# A minibinder against a thioredoxin domain-containing protein

Our target was a thioredoxin domain-containing protein from Alphaproteobacteria, or possibly one domain of it. The binding site combined a helical surface with neighbouring strand and loop residues, and an 88-residue minibinder lay across it, making contact mainly through its strands.

The target sequence: MRLSLILIGLMAAFLAPNFFRGDWDSAAVAETTEPESEPRLVAAMFRSSWCSACRIIEPRVDDVREDYETAAIDWVKFDFTLGRRDSLREMAEAEGLLSIYDEAAGSTGFMLLIDRETGQVFEMVTMDYGRTQIREALDRWLHVVERLEAEGV

The starting binder sequence: NVHYVSIIKKDIKKKLKKDVKEAIKFLKDEAKKNGKEYKFEYPEFDKKDIENAEKVFIFAMPEKDHATLVVWFKTKNKLKVYMTKFSN

Predicted structure:
Amino acid sequence: MRLSLILIGLMAAFLAPNFFRGDWDSAAVAETTEPESEPRLVAAMFRSSWCSACRIIEPRVDDVREDYETAAIDWVKFDFTLGRRDSLREMAEAEGLLSIYDEAAGSTGFMLLIDRETGQVFEMVTMDYGRTQIREALDRWLHVVERLEAEGV
Amino acid sequence: NVHYVSIIKKDIKKKLKKDVKEAIKFLKDEAKKNGKEYKFEYPEFDKKDIENAEKVFIFAMPEKDHATLVVWFKTKNKLKVYMTKFSN
């Protein structure tokens, strides 16, 4: 973090805060100076521009995600269009997903639902999932995570 | 339609097996309502996780083509998860 960027960043964040956070995280922009309380449920998309399954699953996920804008879900996208880049792995590390990333990196066409606290992969959403099944999966694991958080875990 | 039970430390050793079996029975009954029959087996839990747990959380979730049982063992600093999917 640079001192001059802090002053300019405060002005920009004041004027356009949503611009820097977006709906999906990007490895290229990860400024890690904030101690964030990130959502426990992670929805991590593994995609590329060359992925035919992505053309089916991504529109469905995007439609469903519109209904979850306020939900406690951390939406993460690993874009392998330009191959495995160090910036993607750095993003995975910053998100606490390094182990899963190292196992799945370079594979595309699915979204993983992950418990950030334990690294447990709950479910793999594929192109066999319609919008209804995607909503059901999100609701199921939100319920589990919310119940655990209410119990202090 | 999720079955949920939590168990406090003093009850874990005496209630864990019963409460897990009740969660599995819930899944069996739900599968039967939908004309499904899966292989339901009692999961193997590490004795250290049972002994060290301060609390246990049990989730049983019937799904379209399988049933999912999730059991969480909370220790002082750590949360250990056992996830079992029952299917044909």

Every structure and outcome here came from computational prediction, and none was confirmed by experiment.

At the start, the binder's second strand ran along the target's helical surface, from Arg140 to Glu151. Its third and fourth strands reached toward target Thr118, Gln120 and Phe122. Each design made one substitution in the best binder so far, which I'll call the reference, and was judged against it.

## Strand 2 and the target's helical face

The first design changed binder methionine 61 to phenylalanine, and predicted binding was greatly improved. Met61, on strand 2, had rested against target Arg140, Trp141 and Val144. The phenylalanine kept Arg140 and Val144 but exchanged Trp141 for His143, and the binder shifted on the target. With that shift, binder Phe59 gained target His143 and left Leu148. Binder Glu63 moved away from the like charge of target Glu123, came up against another in Glu136, and stopped packing against Arg140 while keeping its salt bridge to it.

A broad, rigid ring plausibly covered this helical surface better than a flexible methionine, although the rearrangement around it may also have contributed. The Phe61 design became the reference.

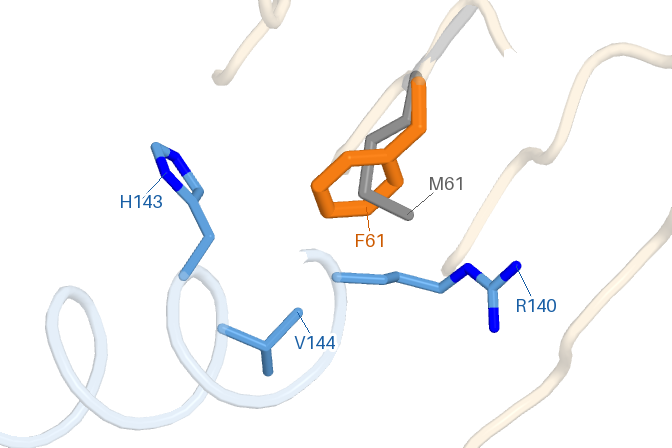
Methionine 61 to phenylalanine, with the old binder laid onto the new pose, the old side chain gray, the new one orange, and target Arg140, His143 and Val144 blue. Dashes in these pictures mark polar contacts in a single prediction; some don't hold up in repeat predictions, and the text doesn't count them.

Next came isoleucine 8 to aspartate in the binder's first strand, which left predicted binding unchanged. Neither side chain made a steady contact with the target, which probably explained why trading a hydrocarbon for a charge mattered so little. The reference kept Ile8.

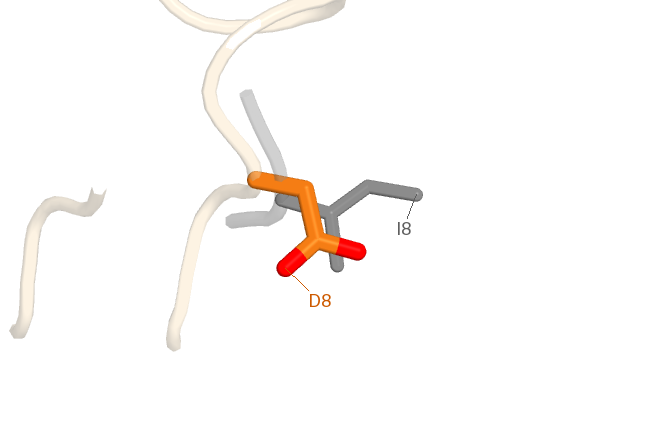
Isoleucine 8 to aspartate, with no target residue near enough to draw.

Changing binder glutamate 37 to lysine was neither favored nor disfavored by the calculation. This reversed a charge in a loop, but neither residue had a consistent partner on the target, and the substitution was not retained.

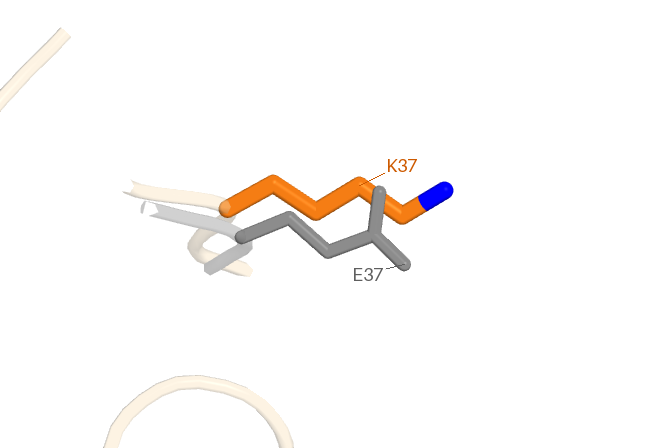
Glutamate 37 to lysine, with no target residue in drawing range.

With phenylalanine 45 to leucine, also at a binder loop position, predicted binding stayed about the same. Neither the aromatic ring nor its smaller replacement settled against the target, so the interface apparently had nothing to lose. Phe45 stayed.

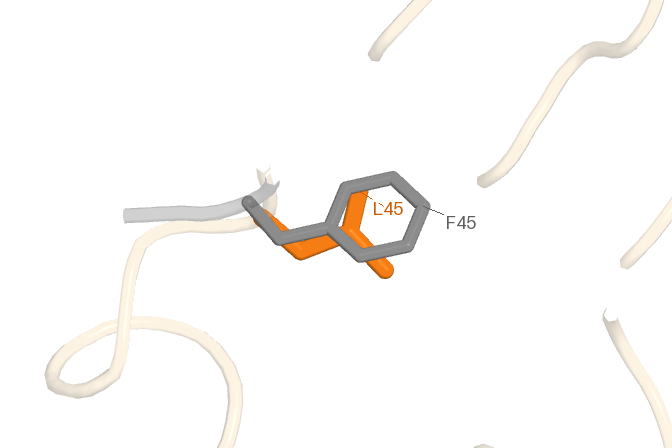
Phenylalanine 45 to leucine, with no target residue close enough to show.

## Around target Arg140, Trp141 and Val144

The substitution of binder valine 70 to lysine was strongly disfavored by the calculation. Val70, on strand 3, had packed against target Trp141. With lysine there, the binder could no longer be placed on the target with confidence, so there were no reliable new contacts to examine.

My inference is that a compact, nonpolar side chain suited the tryptophan surface, whereas a long, charged one was hard to accommodate and costly to shield from water. The reference kept its valine.

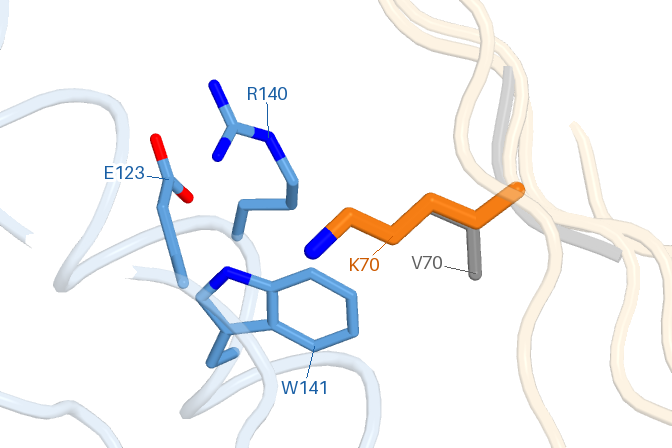
Valine 70 to lysine, with the variant laid onto the earlier design's pose beside target Glu123, Arg140 and Trp141.

Predicted binding was unchanged by glutamate 44 to lysine in a binder loop. The position had no lasting contact with the target under either charge, and Glu44 remained.

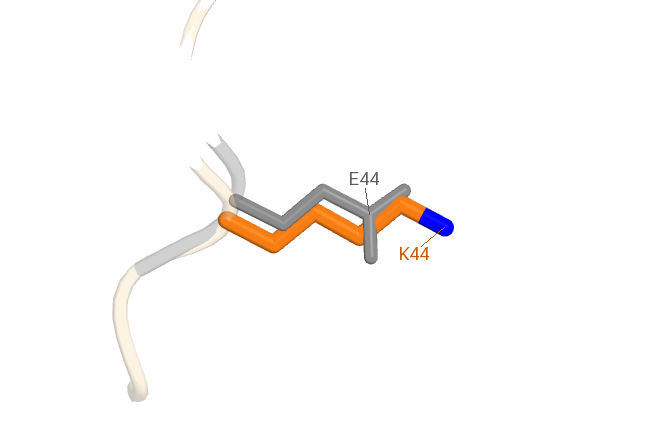
Glutamate 44 to lysine, with no target residue near enough to appear.

When binder glutamate 63 was changed to glutamine, predicted binding was sharply reduced. Glu63, on strand 2, had formed a salt bridge with target Arg140 while lying against the like-charged Glu136. Glutamine still touched Glu136, now without the repulsion, but offered Arg140 only a hydrogen bond. Contacts also disappeared elsewhere: binder Lys64 lost target Thr132, binder Val81 lost target Trp141, and binder Met83 lost target Arg140.

In this particular reference, the charge pair may have helped hold the surrounding interface in place, though its loss could not be separated from that wider loosening. Glu63 was kept.

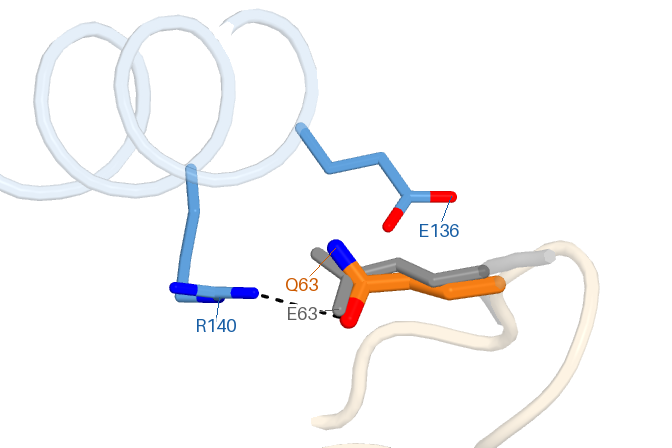
Glutamate 63 to glutamine, shown with target Glu136 and Arg140.

The next design changed binder tryptophan 72 to isoleucine, and predicted binding was improved. In the reference, this strand 3 tryptophan lay against target Phe122, Val144 and Leu148. The isoleucine only grazed Val144, while binder Val81, on the neighbouring strand, picked up a contact with target Phe122.

So position 72 gave up packing, and its own contacts did not explain the gain. Perhaps removing the bulky ring let strand 4 settle more comfortably against the target. This design, carrying both Phe61 and Ile72, became the reference.

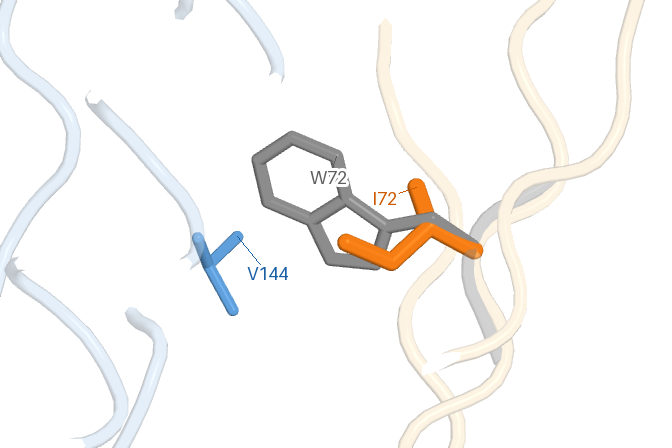
Tryptophan 72 to isoleucine, with the old binder laid onto the new pose next to target Val144.

## The stretch from target Arg147 to Val153

Binder phenylalanine 57 to tyrosine left predicted binding where it was. On strand 2, either ring sat against target Leu148, Glu151 and Val153. The shared aromatic surface seemed to do the work, with the added hydroxyl finding no new partner. The reference kept Phe57.

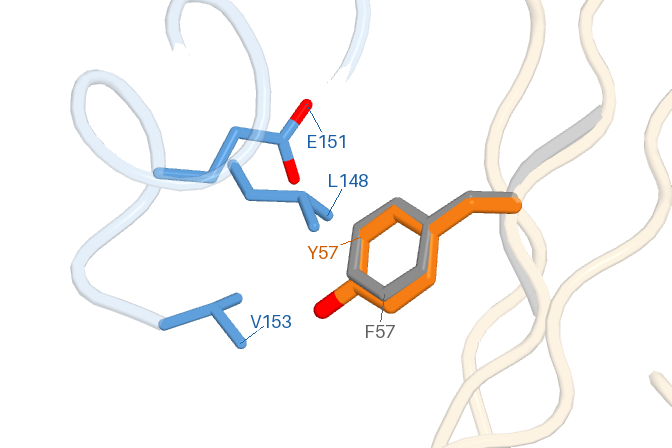
Phenylalanine 57 to tyrosine among target Leu148, Glu151 and Val153.

The calculation was indifferent to lysine 14 to proline in the binder's first helix. Neither residue engaged the target steadily. Proline generally strains a helix, so a neutral prediction for the interface was no assurance about the stability of the fold. The substitution was not carried forward.

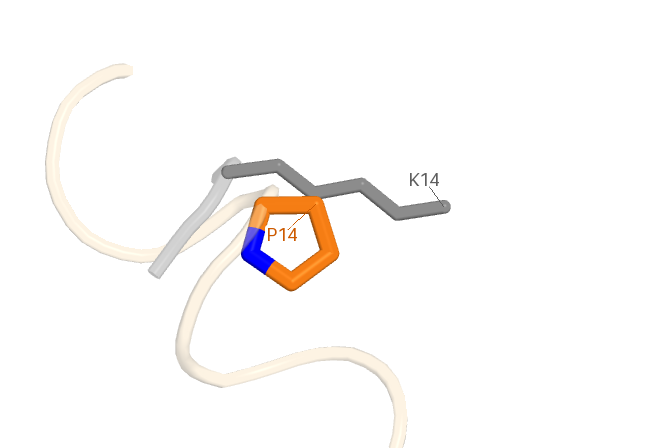
Lysine 14 to proline, with no target residue close enough to draw.

Binder phenylalanine 45 to leucine came up again, now alongside Ile72, and predicted binding was unchanged. As before, neither loop residue held a contact with the target, and the reference stood.

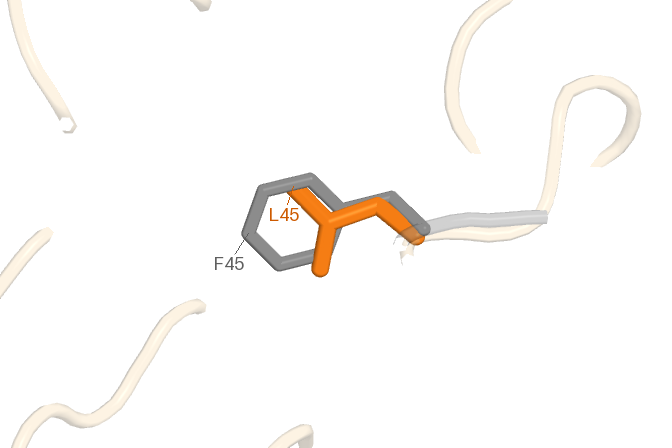
Phenylalanine 45 to leucine, with no target residue within drawing distance.

Changing binder tyrosine 4 to glutamate made no appreciable difference to predicted binding. Tyr4, on strand 1, had leaned on target Arg147 and hydrogen-bonded to Glu151. Glutamate instead formed a salt bridge with Arg147 and a hydrogen bond to target His143. Farther away, binder Lys85 gained a hydrogen bond to target Tyr129.

One set of interactions apparently compensated for the other, so a new salt bridge did not automatically mean a better design. Tyr4 remained.

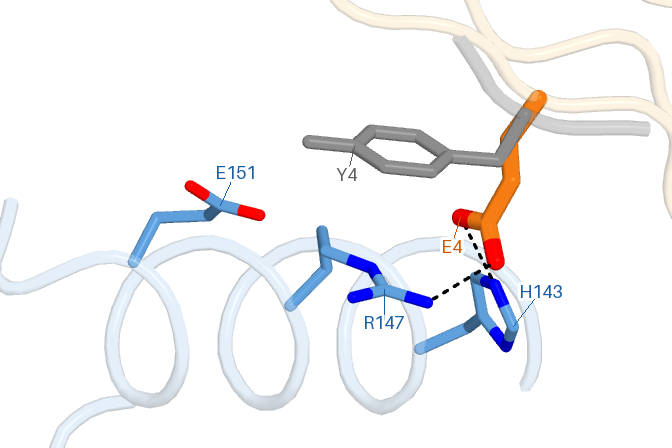
Tyrosine 4 to glutamate, shown with target His143, Arg147 and Glu151.

## The charged patch at target Glu123, Glu136 and Arg140

Lysine 85 to arginine, on the binder's fourth strand, was neither favored nor disfavored. Both side chains formed a salt bridge with target Glu123, and both sat near the positive charge of target Arg140. The balance of attraction and repulsion presumably stayed much the same, and the reference kept Lys85.

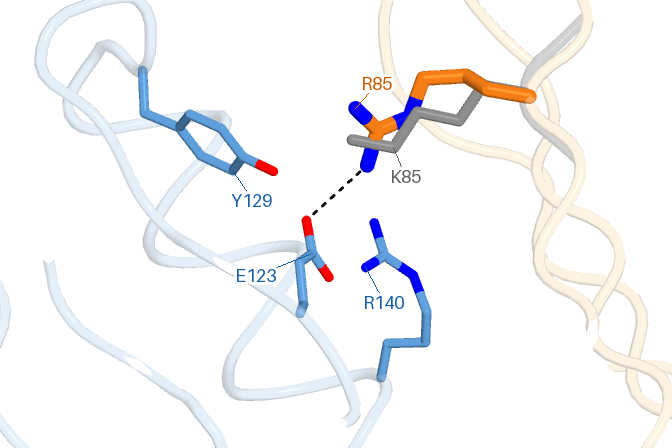
Lysine 85 to arginine beside target Glu123, Tyr129 and Arg140.

Binder glutamate 63 to glutamine was then made in the Ile72 reference, and this time predicted binding was unchanged. Locally, the exchange looked as it had earlier: the salt bridge to target Arg140 became a hydrogen bond, and packing against target Glu136 persisted without the charge conflict. On this occasion, however, no contacts were lost elsewhere.

The two references differed only at position 72, which suggested that the interface with isoleucine depended less on this charge pair. The salt bridge alone could not account for both outcomes. Glu63 stayed in the reference.

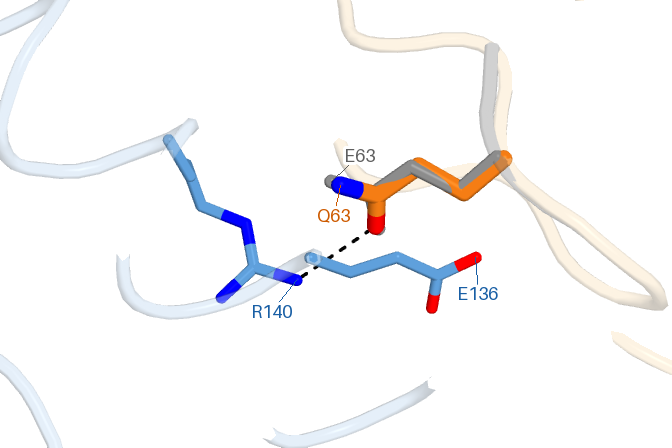
Glutamate 63 to glutamine next to target Glu136 and Arg140.

Repeating binder isoleucine 8 to aspartate in this reference also left predicted binding level. The strand 1 position still made no steady contact with the target in either form, and Ile8 was retained.

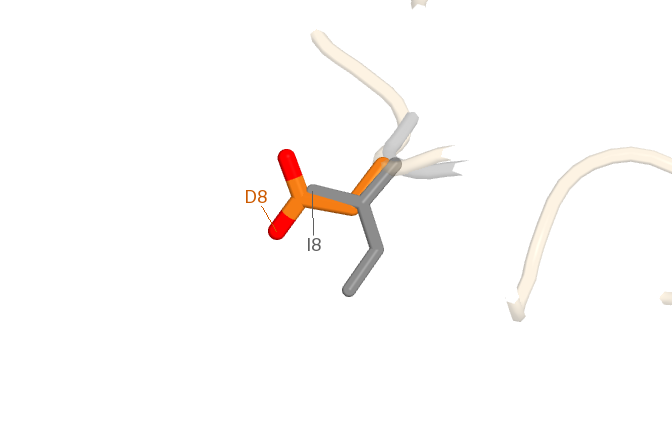
Isoleucine 8 to aspartate, with no target residue close enough to include.

## The interface as a whole

The best design overall carried two substitutions, methionine 61 to phenylalanine and tryptophan 72 to isoleucine. Its predicted binding was greatly improved over the start, and its interface was modelled with confidence.

The final binder sequence: NVHYVSIIKKDIKKKLKKDVKEAIKFLKDEAKKNGKEYKFEYPEFDKKDIENAEKVFIFAFPEKDHATLVVIFKTKNKLKVYMTKFSN

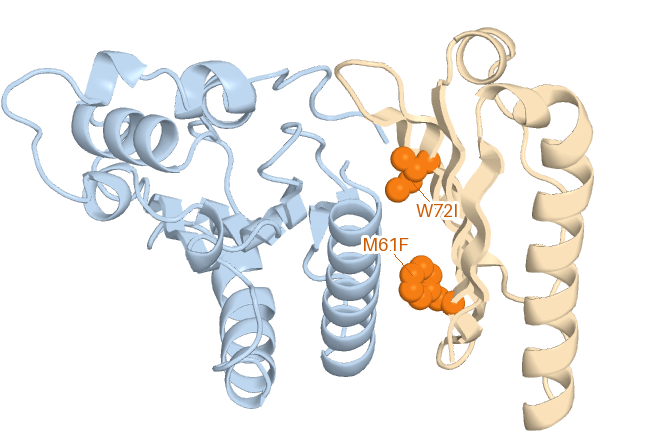
The whole final complex, with the target pale blue, the binder pale orange, and the side chains that differ from the start as orange spheres.

So what did this target want from a binder? The predictions favored a row of aromatic rings at binder positions 57, 59 and 61, covering the target from Arg140 to Val153. Phenylalanine was much preferred to methionine at 61, while tyrosine served equally well at 57. On the adjacent strand, they favored modest nonpolar side chains: valine at 70 against target Trp141, and isoleucine at 72. Binder Val81 lay against target Gln120, Phe122 and Trp141, although, like Phe59, it was never varied.

Around that core, the modelled interface paired binder Lys55 with target Glu151, binder Glu63 with target Arg140, and binder Lys85 with target Glu123. The calculation accepted lysine or arginine at 85, and tyrosine or glutamate at 4. Glutamate was the safer choice at 63, since glutamine was tolerated in only one of two settings.

The predictions argued against lysine at 70 and the bulk of tryptophan at 72, and offered no reward for substitutions at positions out of contact with the target. They favored aromatic cover over the helical face, compact nonpolar residues beside it, and complementary charges around the edge.